How does a binder get a grip on a surface that is mostly polar and already comfortable in water? That was the problem posed by this site on an iron-sulfur cluster biosynthesis family protein from Bacillaceae. Loops rich in lysine, arginine and aspartate lay beside strands with a few nonpolar side chains, and any polar group buried there would need a partner to replace the water it lost.

The target sequence: MMNLIITEMALHELKKLELATDKILRIDAEMQGGCGTMMKFKLIEDDPRKSDSVIQSAGVEFYVDHFTKRNLDDELTLDHHPETGFVFESEWGPMGLECHLA

The starting binder, a nanobody: EVQLVESGGGVVQPGGSLRLSCAASGFTISDFGMSWVRQAPGKGPEWVSWIPQGGIRGFYADSVKGRFTISRDNSKNTLYLQMNSLRPEDTALYYCATDSDDDAGFDSSSQGTLVTVSS

Folding the sequences together gives this model.
């Protein structure tokens, strides 16, 4: 099944989060690039959707929609850096290419 | 065979309480998103409350927030809706449903359970 790895730094920061009433944490998938595509995952605060699924890891619930669920790797790591905040790292994604100008 | 059977409806005065049950068979309730839907006389269906697949936190339509509580008991394979502070506008036929996608394609038949709130 899908394996969501939470680093110690990410877990520490997750425990500090205070979501607004009725909001949830979402792993959002976004296509990036100009003429090529790659999947980037980010952690956002969002409204729950009826079709959401929940991934539980390290005592935290992460919500995904159908598109994101289909595009998740077998393994995904959530980390946290002071400069960038929460970041996802994946070993999957050979189809994701950054497009160069001209 | 997948089946959902609702019960617990009845006639109650405004301000009263009822607890609806939805007993599931043929599948494990915790493996699916679950919802309560109601249909008032002469109106279309309204999503009242739901629990996403894999989650335990319930979510609610604005019309019932603070009054209704959805829950599930995995040991009994049963979904519940605790309805408090009932109002005449809550009068409806209540159904439970599994929710495997946005449109909640649902293959089981159910009769629902009628809730009538009358002064």
């Amino acid at each position: 099944m899908m394996n969501l790895i939470i680093t110690e730094m990410a877990l520490h920061e997750l425990k500090k989060l205070e979501l607004a009433t009725d909001k949830i944490l979402r792993i959002d998938a976004e296509m990036q690039g100009g003429c090529g595509t790659m999947m980037k995952f980010k952690l956002i605060e969002d409204d729950p959707r009826k079709s959401d699924s929940v991934i539980q890891s390290a005592g935290v619930e992460f919500y995904v929609d159908h598109f994101t669920k289909r595009n998740l790797d077998d393994e995904l790591t959530l980390d946290h850096h002071p400069e960038t905040g929460f970041v996802f790292e994946s070993e999957w994604g050979p189809m994701g290419l950054e497009c160069h100008l001209a | 065979e997948v089946q959902l059977v609702e019960s617990g409806g009845g006639v109650v005065q405004p301000g009263g309480s009822l607890r609806l049950s939805c007993a599931a068979s043929g599948f494990t309730i915790s493996d699916f998103g679950m919802s309560w839907v109601r249909q008032a006389p002469g109106k279309g269906p309204e999503w009242v409350s739901w629990i996403p697949q894999g989650g335990i936190r319930g979510f609610y339509a604005d019309s019932v927030k603070g009054r209704f509580t959805i829950s599930r008991d995995n040991s009994k394979n049963t979904l519940y809706l605790q309805m408090n502070s009932l109002r005449p506008e809550d009068t409806a036929l209540y159904y439970c449903a599994t929710d495997s996608d946005d449109d909640a394609g649902f293959d089981s038949s159910s009769q629902g359970t009628l809730v009538t709130v009358s002064s």

All structures and binding effects described here were computed, not measured. Residues are numbered sequentially along each chain rather than by an antibody scheme.

At the start, the nanobody met the target mainly through the region around its second binding loop, CDR2. Binder W47 and W50 lay against target K50, binder Q53 was hydrogen bonded to a target strand, and binder F59 covered target I24, P48 and Y63. A script chose the mutations and made each trial on the best design so far, called the baseline.

## Trial 1: W50->Y/I56->T

Against the target, the W50->Y/I56->T variant was predicted to perform worse than the baseline. Binder W50 had rested against target K50, while binder I56 only grazed target E61. The variant could not be placed reliably on the target, so its new contacts were unknown. Tyrosine may have offered the lysine's long chain less surface than tryptophan did, but the pair of mutations left the cause open. Neither was kept.

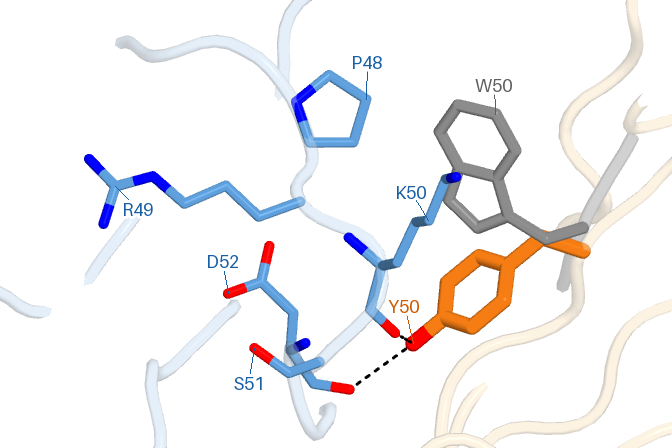
Binder W50->Y near target R49, K50 and S51, with the old side chain in gray, the new one in orange and target residues in blue. Here and below, any dashes link polar atoms that lie close in one sampled model; the discussion ignores those that don't recur across predictions.

## Trial 2: Q53->W

The Q53->W mutation was expected to leave the binder less able to bind the target, and was dropped. Binder Q53 had hydrogen bonded to target S53 and K69 while its backbone paired with that of target V54. No dependable binding arrangement emerged with tryptophan. A glutamine amide can both donate and accept hydrogen bonds, and a bulky indole probably could not take over that job.

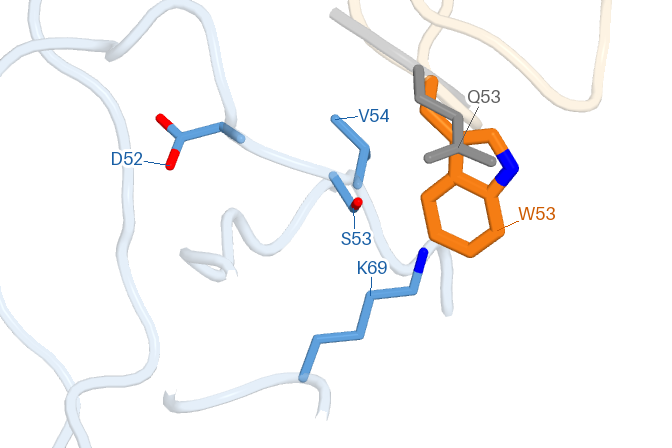
Binder Q53->W beside target D52, S53, V54 and K69.

## Trial 3: G55->A/D99->Q

With G55->A/D99->Q, predicted binding improved over the baseline. Binder G55 had only brushed the target, whereas alanine settled against target V54. In the third binding loop, CDR3, D99 had scarcely reached target K50, and glutamine now lay against it. Elsewhere, the backbone of binder I56 gained a hydrogen bond to target E61, and binder R57 formed a salt bridge with target D22.

A methyl group beside a valine and a longer reach toward the lysine could each have tightened the fit, so neither earned sole credit. Both entered the baseline.

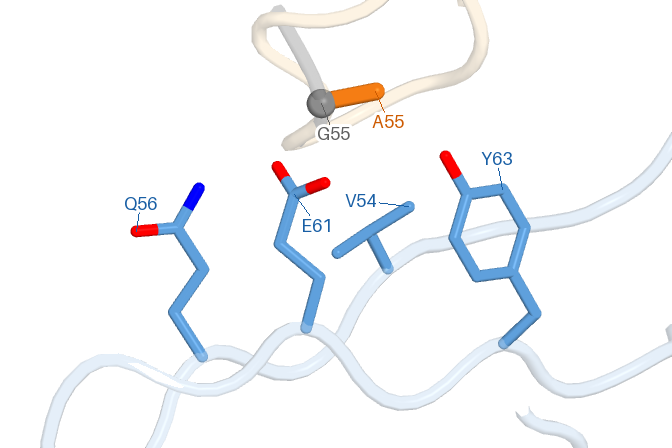
Binder G55->A with target V54, Q56, E61 and Y63.

## Trial 4: G54->V/F59->W

Introducing G54->V/F59->W sharply decreased the binder's computed affinity. The backbone of binder G54 had hydrogen bonded to target Q56, and binder F59 had covered the nonpolar patch of target I24, P48 and Y63. The variant gave no trustworthy complex. Tryptophan may have been too large for the patch, or the branched valine may have strained the loop. The baseline stood.

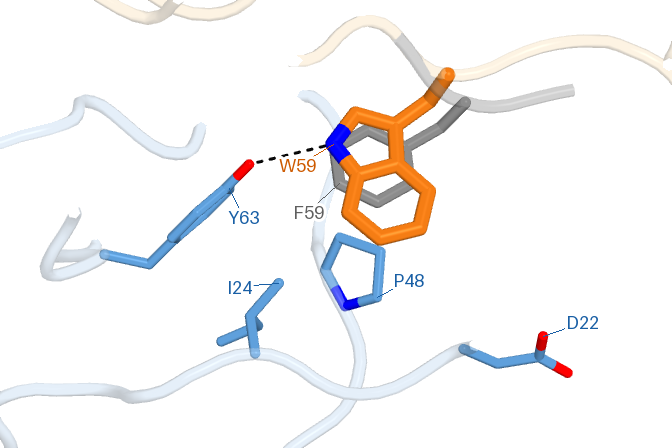
Binder F59->W with target D22, I24, P48 and Y63.

## Trial 5: I56->N

The I56->N variant was expected to bind on par with the baseline. Asparagine preserved the backbone hydrogen bond to target E61 and added side-chain hydrogen bonding and closer contact with that glutamate. An exposed hydrogen bond often does little more than replace one made with water, which may be why no clear gain followed. Isoleucine stayed.

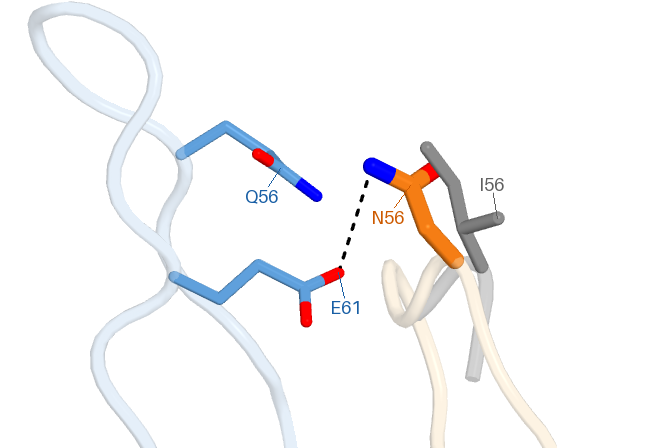
Binder I56->N near target Q56 and E61.

## Trial 6: R57->K

The R57->K variant performed worse than the baseline in the predictions and was set aside. Binder R57 had lain against target D22, forming a salt bridge with it and a hydrogen bond to the backbone of target K23. Lysine preserved the charge, yet the binder's position became uncertain. The likely difference was arginine's longer reach and its flat guanidinium group, which can engage several partners at once.

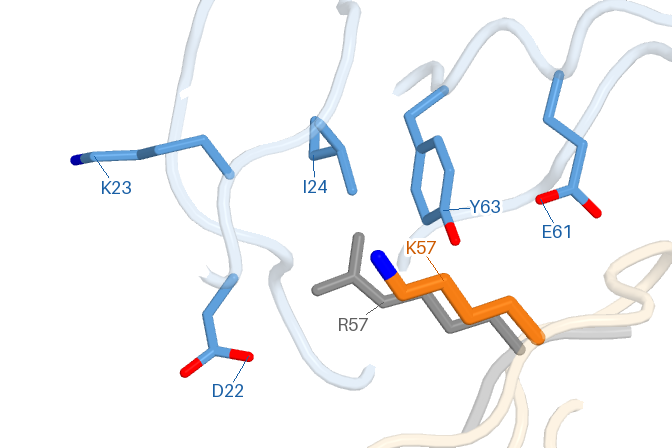
Binder R57->K with target D22, K23 and I24.

## Trial 7: P52->L/F59->Y

P52->L/F59->Y was predicted to leave the binder far less able to bind, and neither mutation was kept. Binder P52 had nestled against target D52 and Y63, and binder F59 shared that tyrosine as a partner. No convincing complex was found for the variant. Leucine added bulk and removed proline's backbone constraint, while the new tyrosine brought a hydroxyl to a largely nonpolar patch. Either could have done the damage.

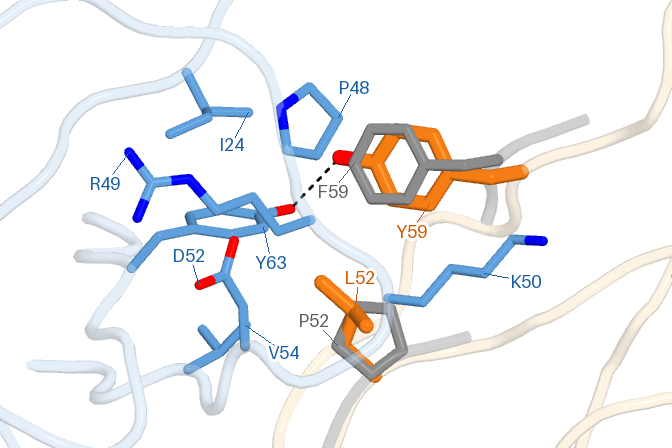
Binder P52->L/F59->Y among target I24, P48, D52 and Y63.

## Trial 8: A55->H/D101->T

With A55->H/D101->T, modelled binding deteriorated greatly versus the baseline. Binder A55 had sat against target V54, whereas binder D101 in CDR3 made only glancing contact with target S51 and H66. The variant's contacts could not be established. Histidine might have crowded a space suited to a methyl group, although losing the aspartate could also have mattered. Both mutations were discarded.

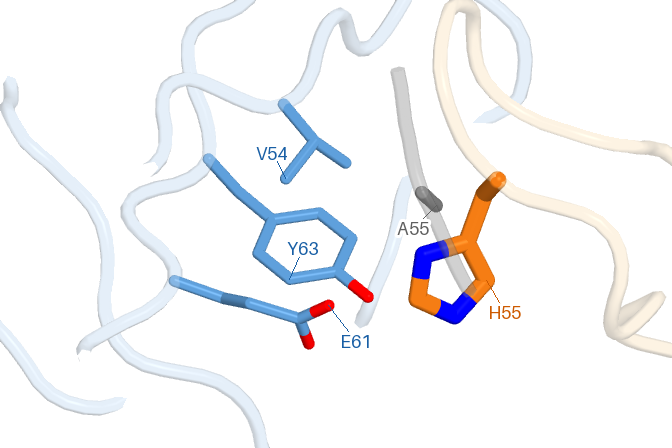
Binder A55->H beside target V54, E61 and Y63.

## Trial 9: W50->P

Introducing W50->P greatly decreased predicted affinity, so tryptophan stayed. The mutation removed the broad ring that had supported target K50, and the binder no longer had a clear position on the target. Proline also lacks the backbone NH used in strand pairing, so it may have disturbed the strand leading into CDR2.

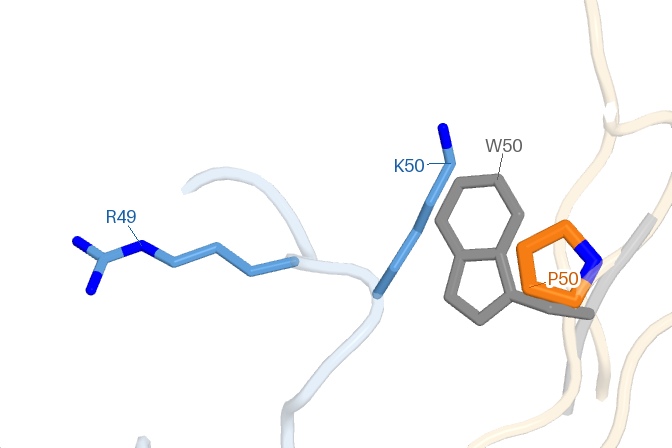
Binder W50->P, laid onto the baseline's pose, with target R49 and K50.

## Trial 10: P52->R/F59->W

The P52->R/F59->W variant was expected to bind much more weakly than the baseline, and was rejected. It replaced the compact proline against target D52 and Y63 and enlarged the ring over target I24 and P48. With no reliable structure, crowding was only a plausible guess. F59->W had now appeared in two poor variants, but never alone.

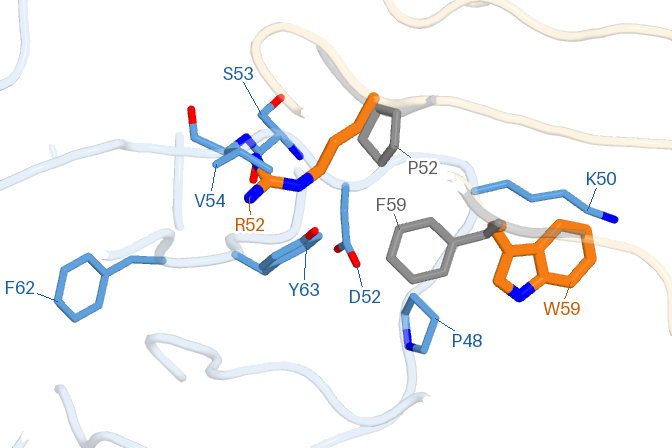
Binder P52->R/F59->W, laid onto the baseline's pose, with target P48, D52, V54 and Y63.

## Trial 11: D101->E

Against the target, the D101->E variant was predicted to outperform the baseline. Aspartate had hardly reached target H66, on a helix, but glutamate, one methylene longer, leaned against it and formed a hydrogen bond. Nearby, binder D103 came to rest on target K50 and hydrogen bonded to the backbones of target K50 and S51. The benefit may therefore have come from CDR3 settling as a whole as well as from the new side chain. E101 was carried forward.

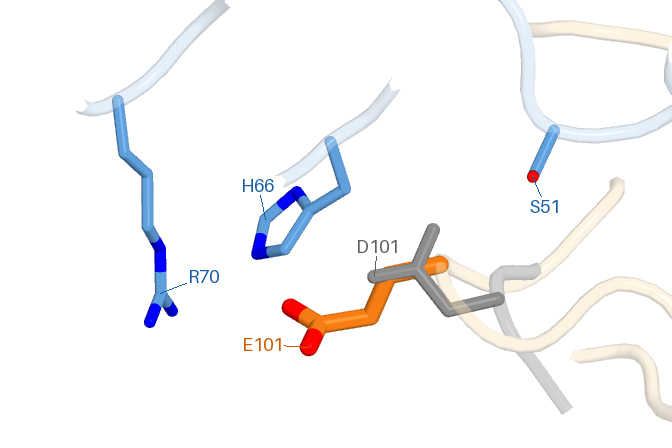
Binder D101->E with target S51, H66 and R70.

## Trial 12: G54->Y

The G54->Y mutation was computed to leave the binder better able to bind, and it joined the baseline. Glycine had skimmed target V54 and Q56, and tyrosine likewise made only light contact with these and target S53. The contacts did not explain the gain, though they suggested that this position had room for a large side chain.

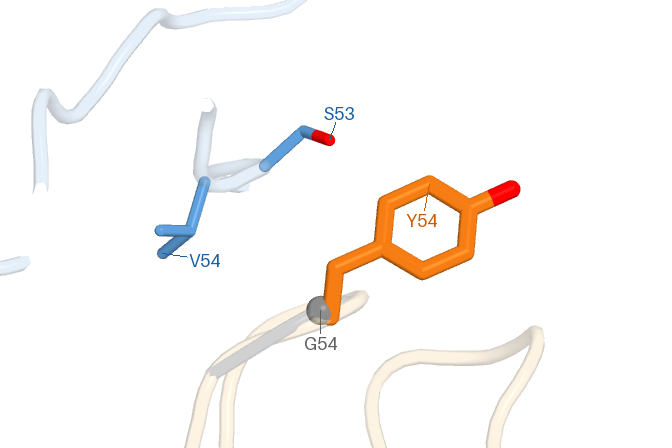
Binder G54->Y near target S53 and V54.

## Trial 13: Q53->R/R57->E

With Q53->R/R57->E, predicted binding fell far below the baseline. Binder Q53 had paired with the backbones of target D52 and V54 and hydrogen bonded to target S53 and K69, while binder R57 held the backbone of target K23. The variant could not be positioned with confidence. In the old arrangement, it would have put arginine near target K69 and glutamate near target D22, so repulsion was plausible at either site. Neither mutation survived.

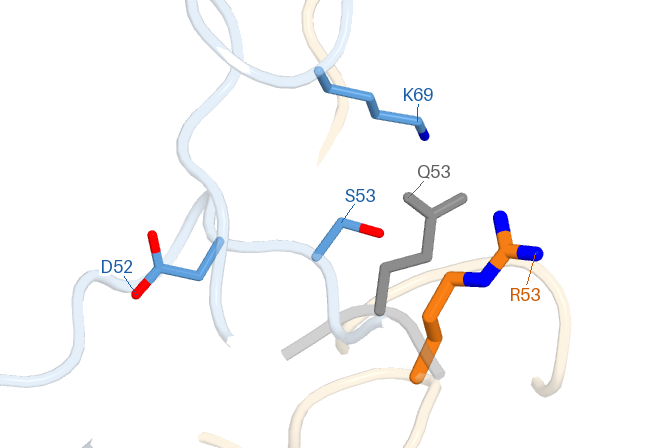
Binder Q53->R, laid onto the baseline's pose, with target D52, S53 and K69.

## Trial 14: F59->I

Introducing F59->I caused a large drop in computed affinity, and phenylalanine was retained. Its ring had spanned target I24, P48 and Y63, and with isoleucine no well-defined complex remained. Because this mutation came alone, it suggested that being hydrophobic was not enough here. The patch seemed to suit the flat shape and size of a phenyl ring.

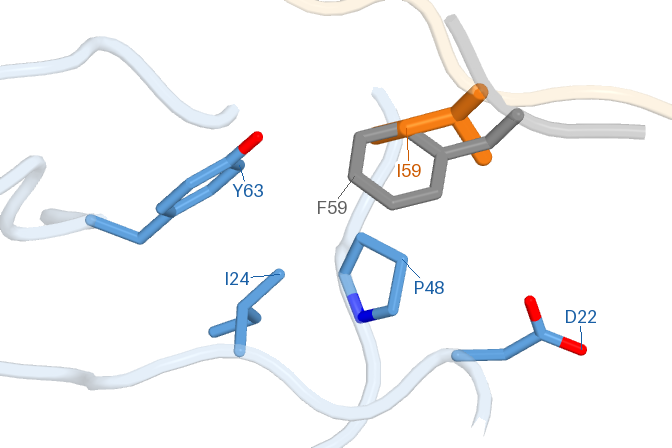
Binder F59->I with target D22, I24, P48 and Y63.

## Trial 15: Q53->E/I56->D

The Q53->E/I56->D variant was expected to show much weaker binding than the baseline, and was not kept. Glutamate resembled the glutamine that had bonded to target S53 and K69 but lacked its hydrogen-bond donor. Aspartate added a negative charge where binder I56 had just reached target E61. Either the lost donor or the neighbouring acids could have been responsible, and there was no dependable structure to inspect.

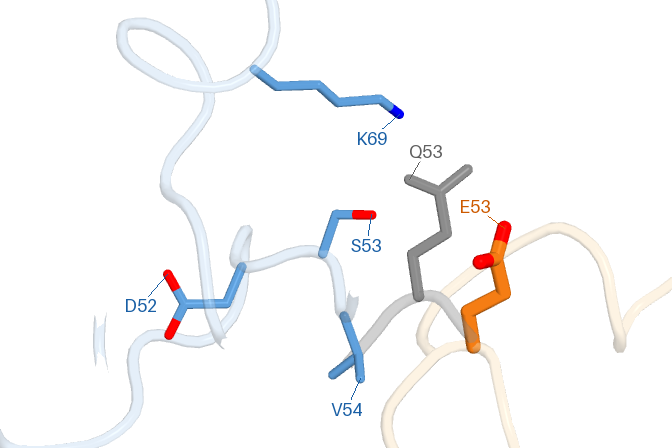
Binder Q53->E, laid onto the baseline's pose, with target D52, S53, V54 and K69.

## Trial 16: I56->T/E101->D

The I56->T/E101->D variant was predicted to perform better than the baseline, and replaced it. Where isoleucine had only grazed target E61, threonine hydrogen bonded to it through both backbone and side chain. Binder position 101, restored to aspartate, gave up its hydrogen bond to target H66 but stayed against that ring, and its backbone bonded to target S51.

The credit could not be divided. I56->T had also been part of the unfavorable pair in trial 1, which hinted that W50->Y was the trouble there, although the surrounding sequence had since changed.

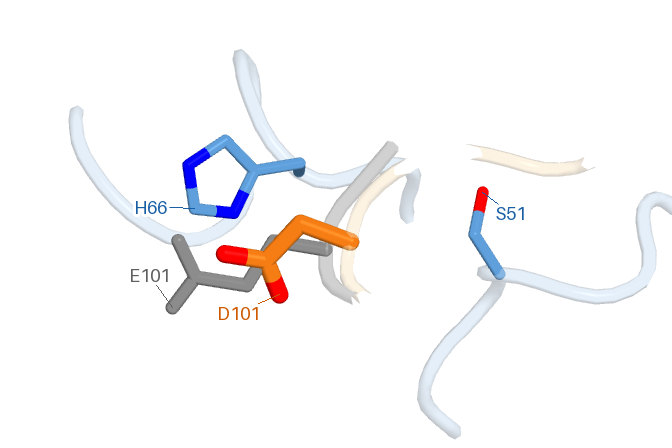
Binder E101->D beside target S51 and H66.

## Trial 17: S30->N

The S30->N mutation was expected to leave the binder about as able to bind as before. This position, by the first binding loop, made no lasting contact with the target as either serine or asparagine. A mild polar swap away from the interface presumably had little to act on, and serine remained.

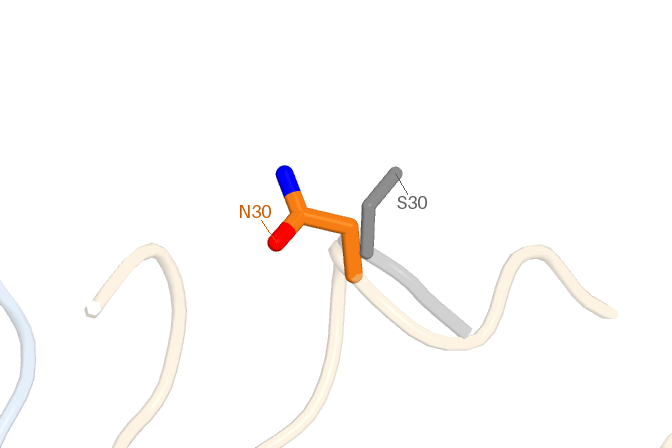
Binder S30->N, with no target residue close enough to be drawn.

## Trial 18: T56->G

With T56->G, modelled binding deteriorated versus the baseline. Glycine held on to the backbone hydrogen bond to target E61 but lost the side-chain one. The losses spread: binder A55 slipped off target V54, binder D101 lost its backbone bond to target S51, and binder D103 left target R49. Glycine's flexibility may have loosened CDR2 and shifted the binder's seating. Threonine was kept.

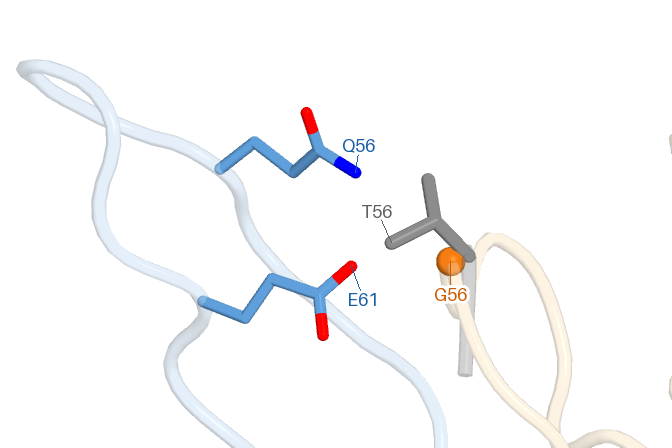
Binder T56->G near target Q56 and E61.

## Trial 19: W50->Q

Introducing W50->Q steeply decreased predicted affinity, and the baseline stood. Tryptophan had lain against target K50, and with glutamine no credible binding arrangement was found. Glutamine is usually comfortable in a strand, so this result pointed more directly than proline's to the loss of the indole. Its broad aromatic face can cover a lysine's hydrocarbon chain and attract its charge.

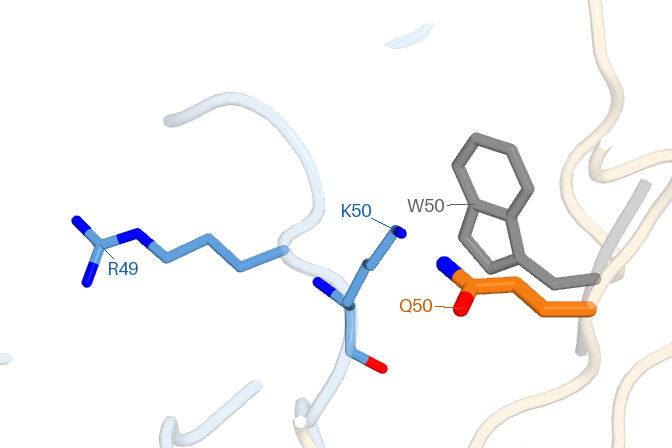
Binder W50->Q with target R49 and K50.

## The resulting design

The best design came from trial 16 and was predicted to bind far better than the starting nanobody, with a confidently modelled interface. It carried G54->Y/G55->A/I56->T/D99->Q, with position 101 back at its original aspartate.

The final sequence: EVQLVESGGGVVQPGGSLRLSCAASGFTISDFGMSWVRQAPGKGPEWVSWIPQYATRGFYADSVKGRFTISRDNSKNTLYLQMNSLRPEDTALYYCATQSDDDAGFDSSSQGTLVTVSS

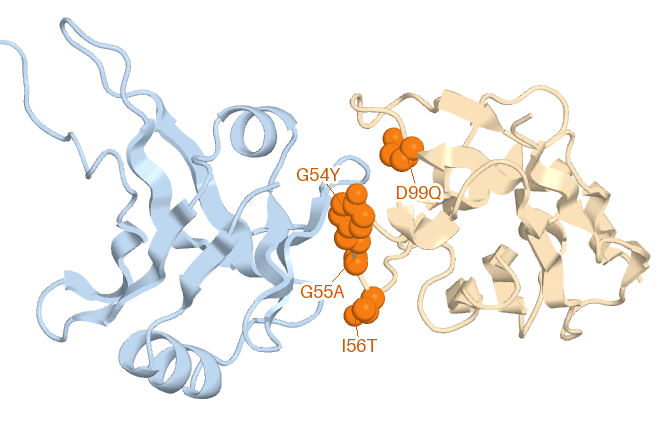
The whole final complex, with the target in pale blue, the binder in pale orange and side chains that differ from the start as orange spheres.

## What this target wants

The predictions favored keeping four binder residues, each supported by a mutation made alone. These were the broad indole of W50 against target K50, the neutral amide of Q53 by target S53 and K69, the guanidinium of R57 by target D22 and K23, and the phenyl ring of F59 over target I24, P48 and Y63. Binder P52 also looked worth keeping, though it was only changed in pairs. Binder W47 on target K50 and the salt bridge from binder K65 to target D22 went untested.

Predicted gains came around that core. The favored CDR2 placed Y54 and a small A55 against target V54 in the final model, with a neutral, polar T56 facing target E61. The favored CDR3 put Q99 against target K50, an acidic residue at 101 beside target H66, and D103 along the target loop from R49 to S51. Of the retained mutations, only G54->Y was tested alone.

The predictions disfavored removing the aromatic rings at binder positions 50 and 59, or using tryptophan at 53, glycine at 56 or lysine at 57. Paired mutations argued more tentatively against extra bulk at binder positions 52, 55 and 59, a charge at 53, and acids facing target D22 or E61.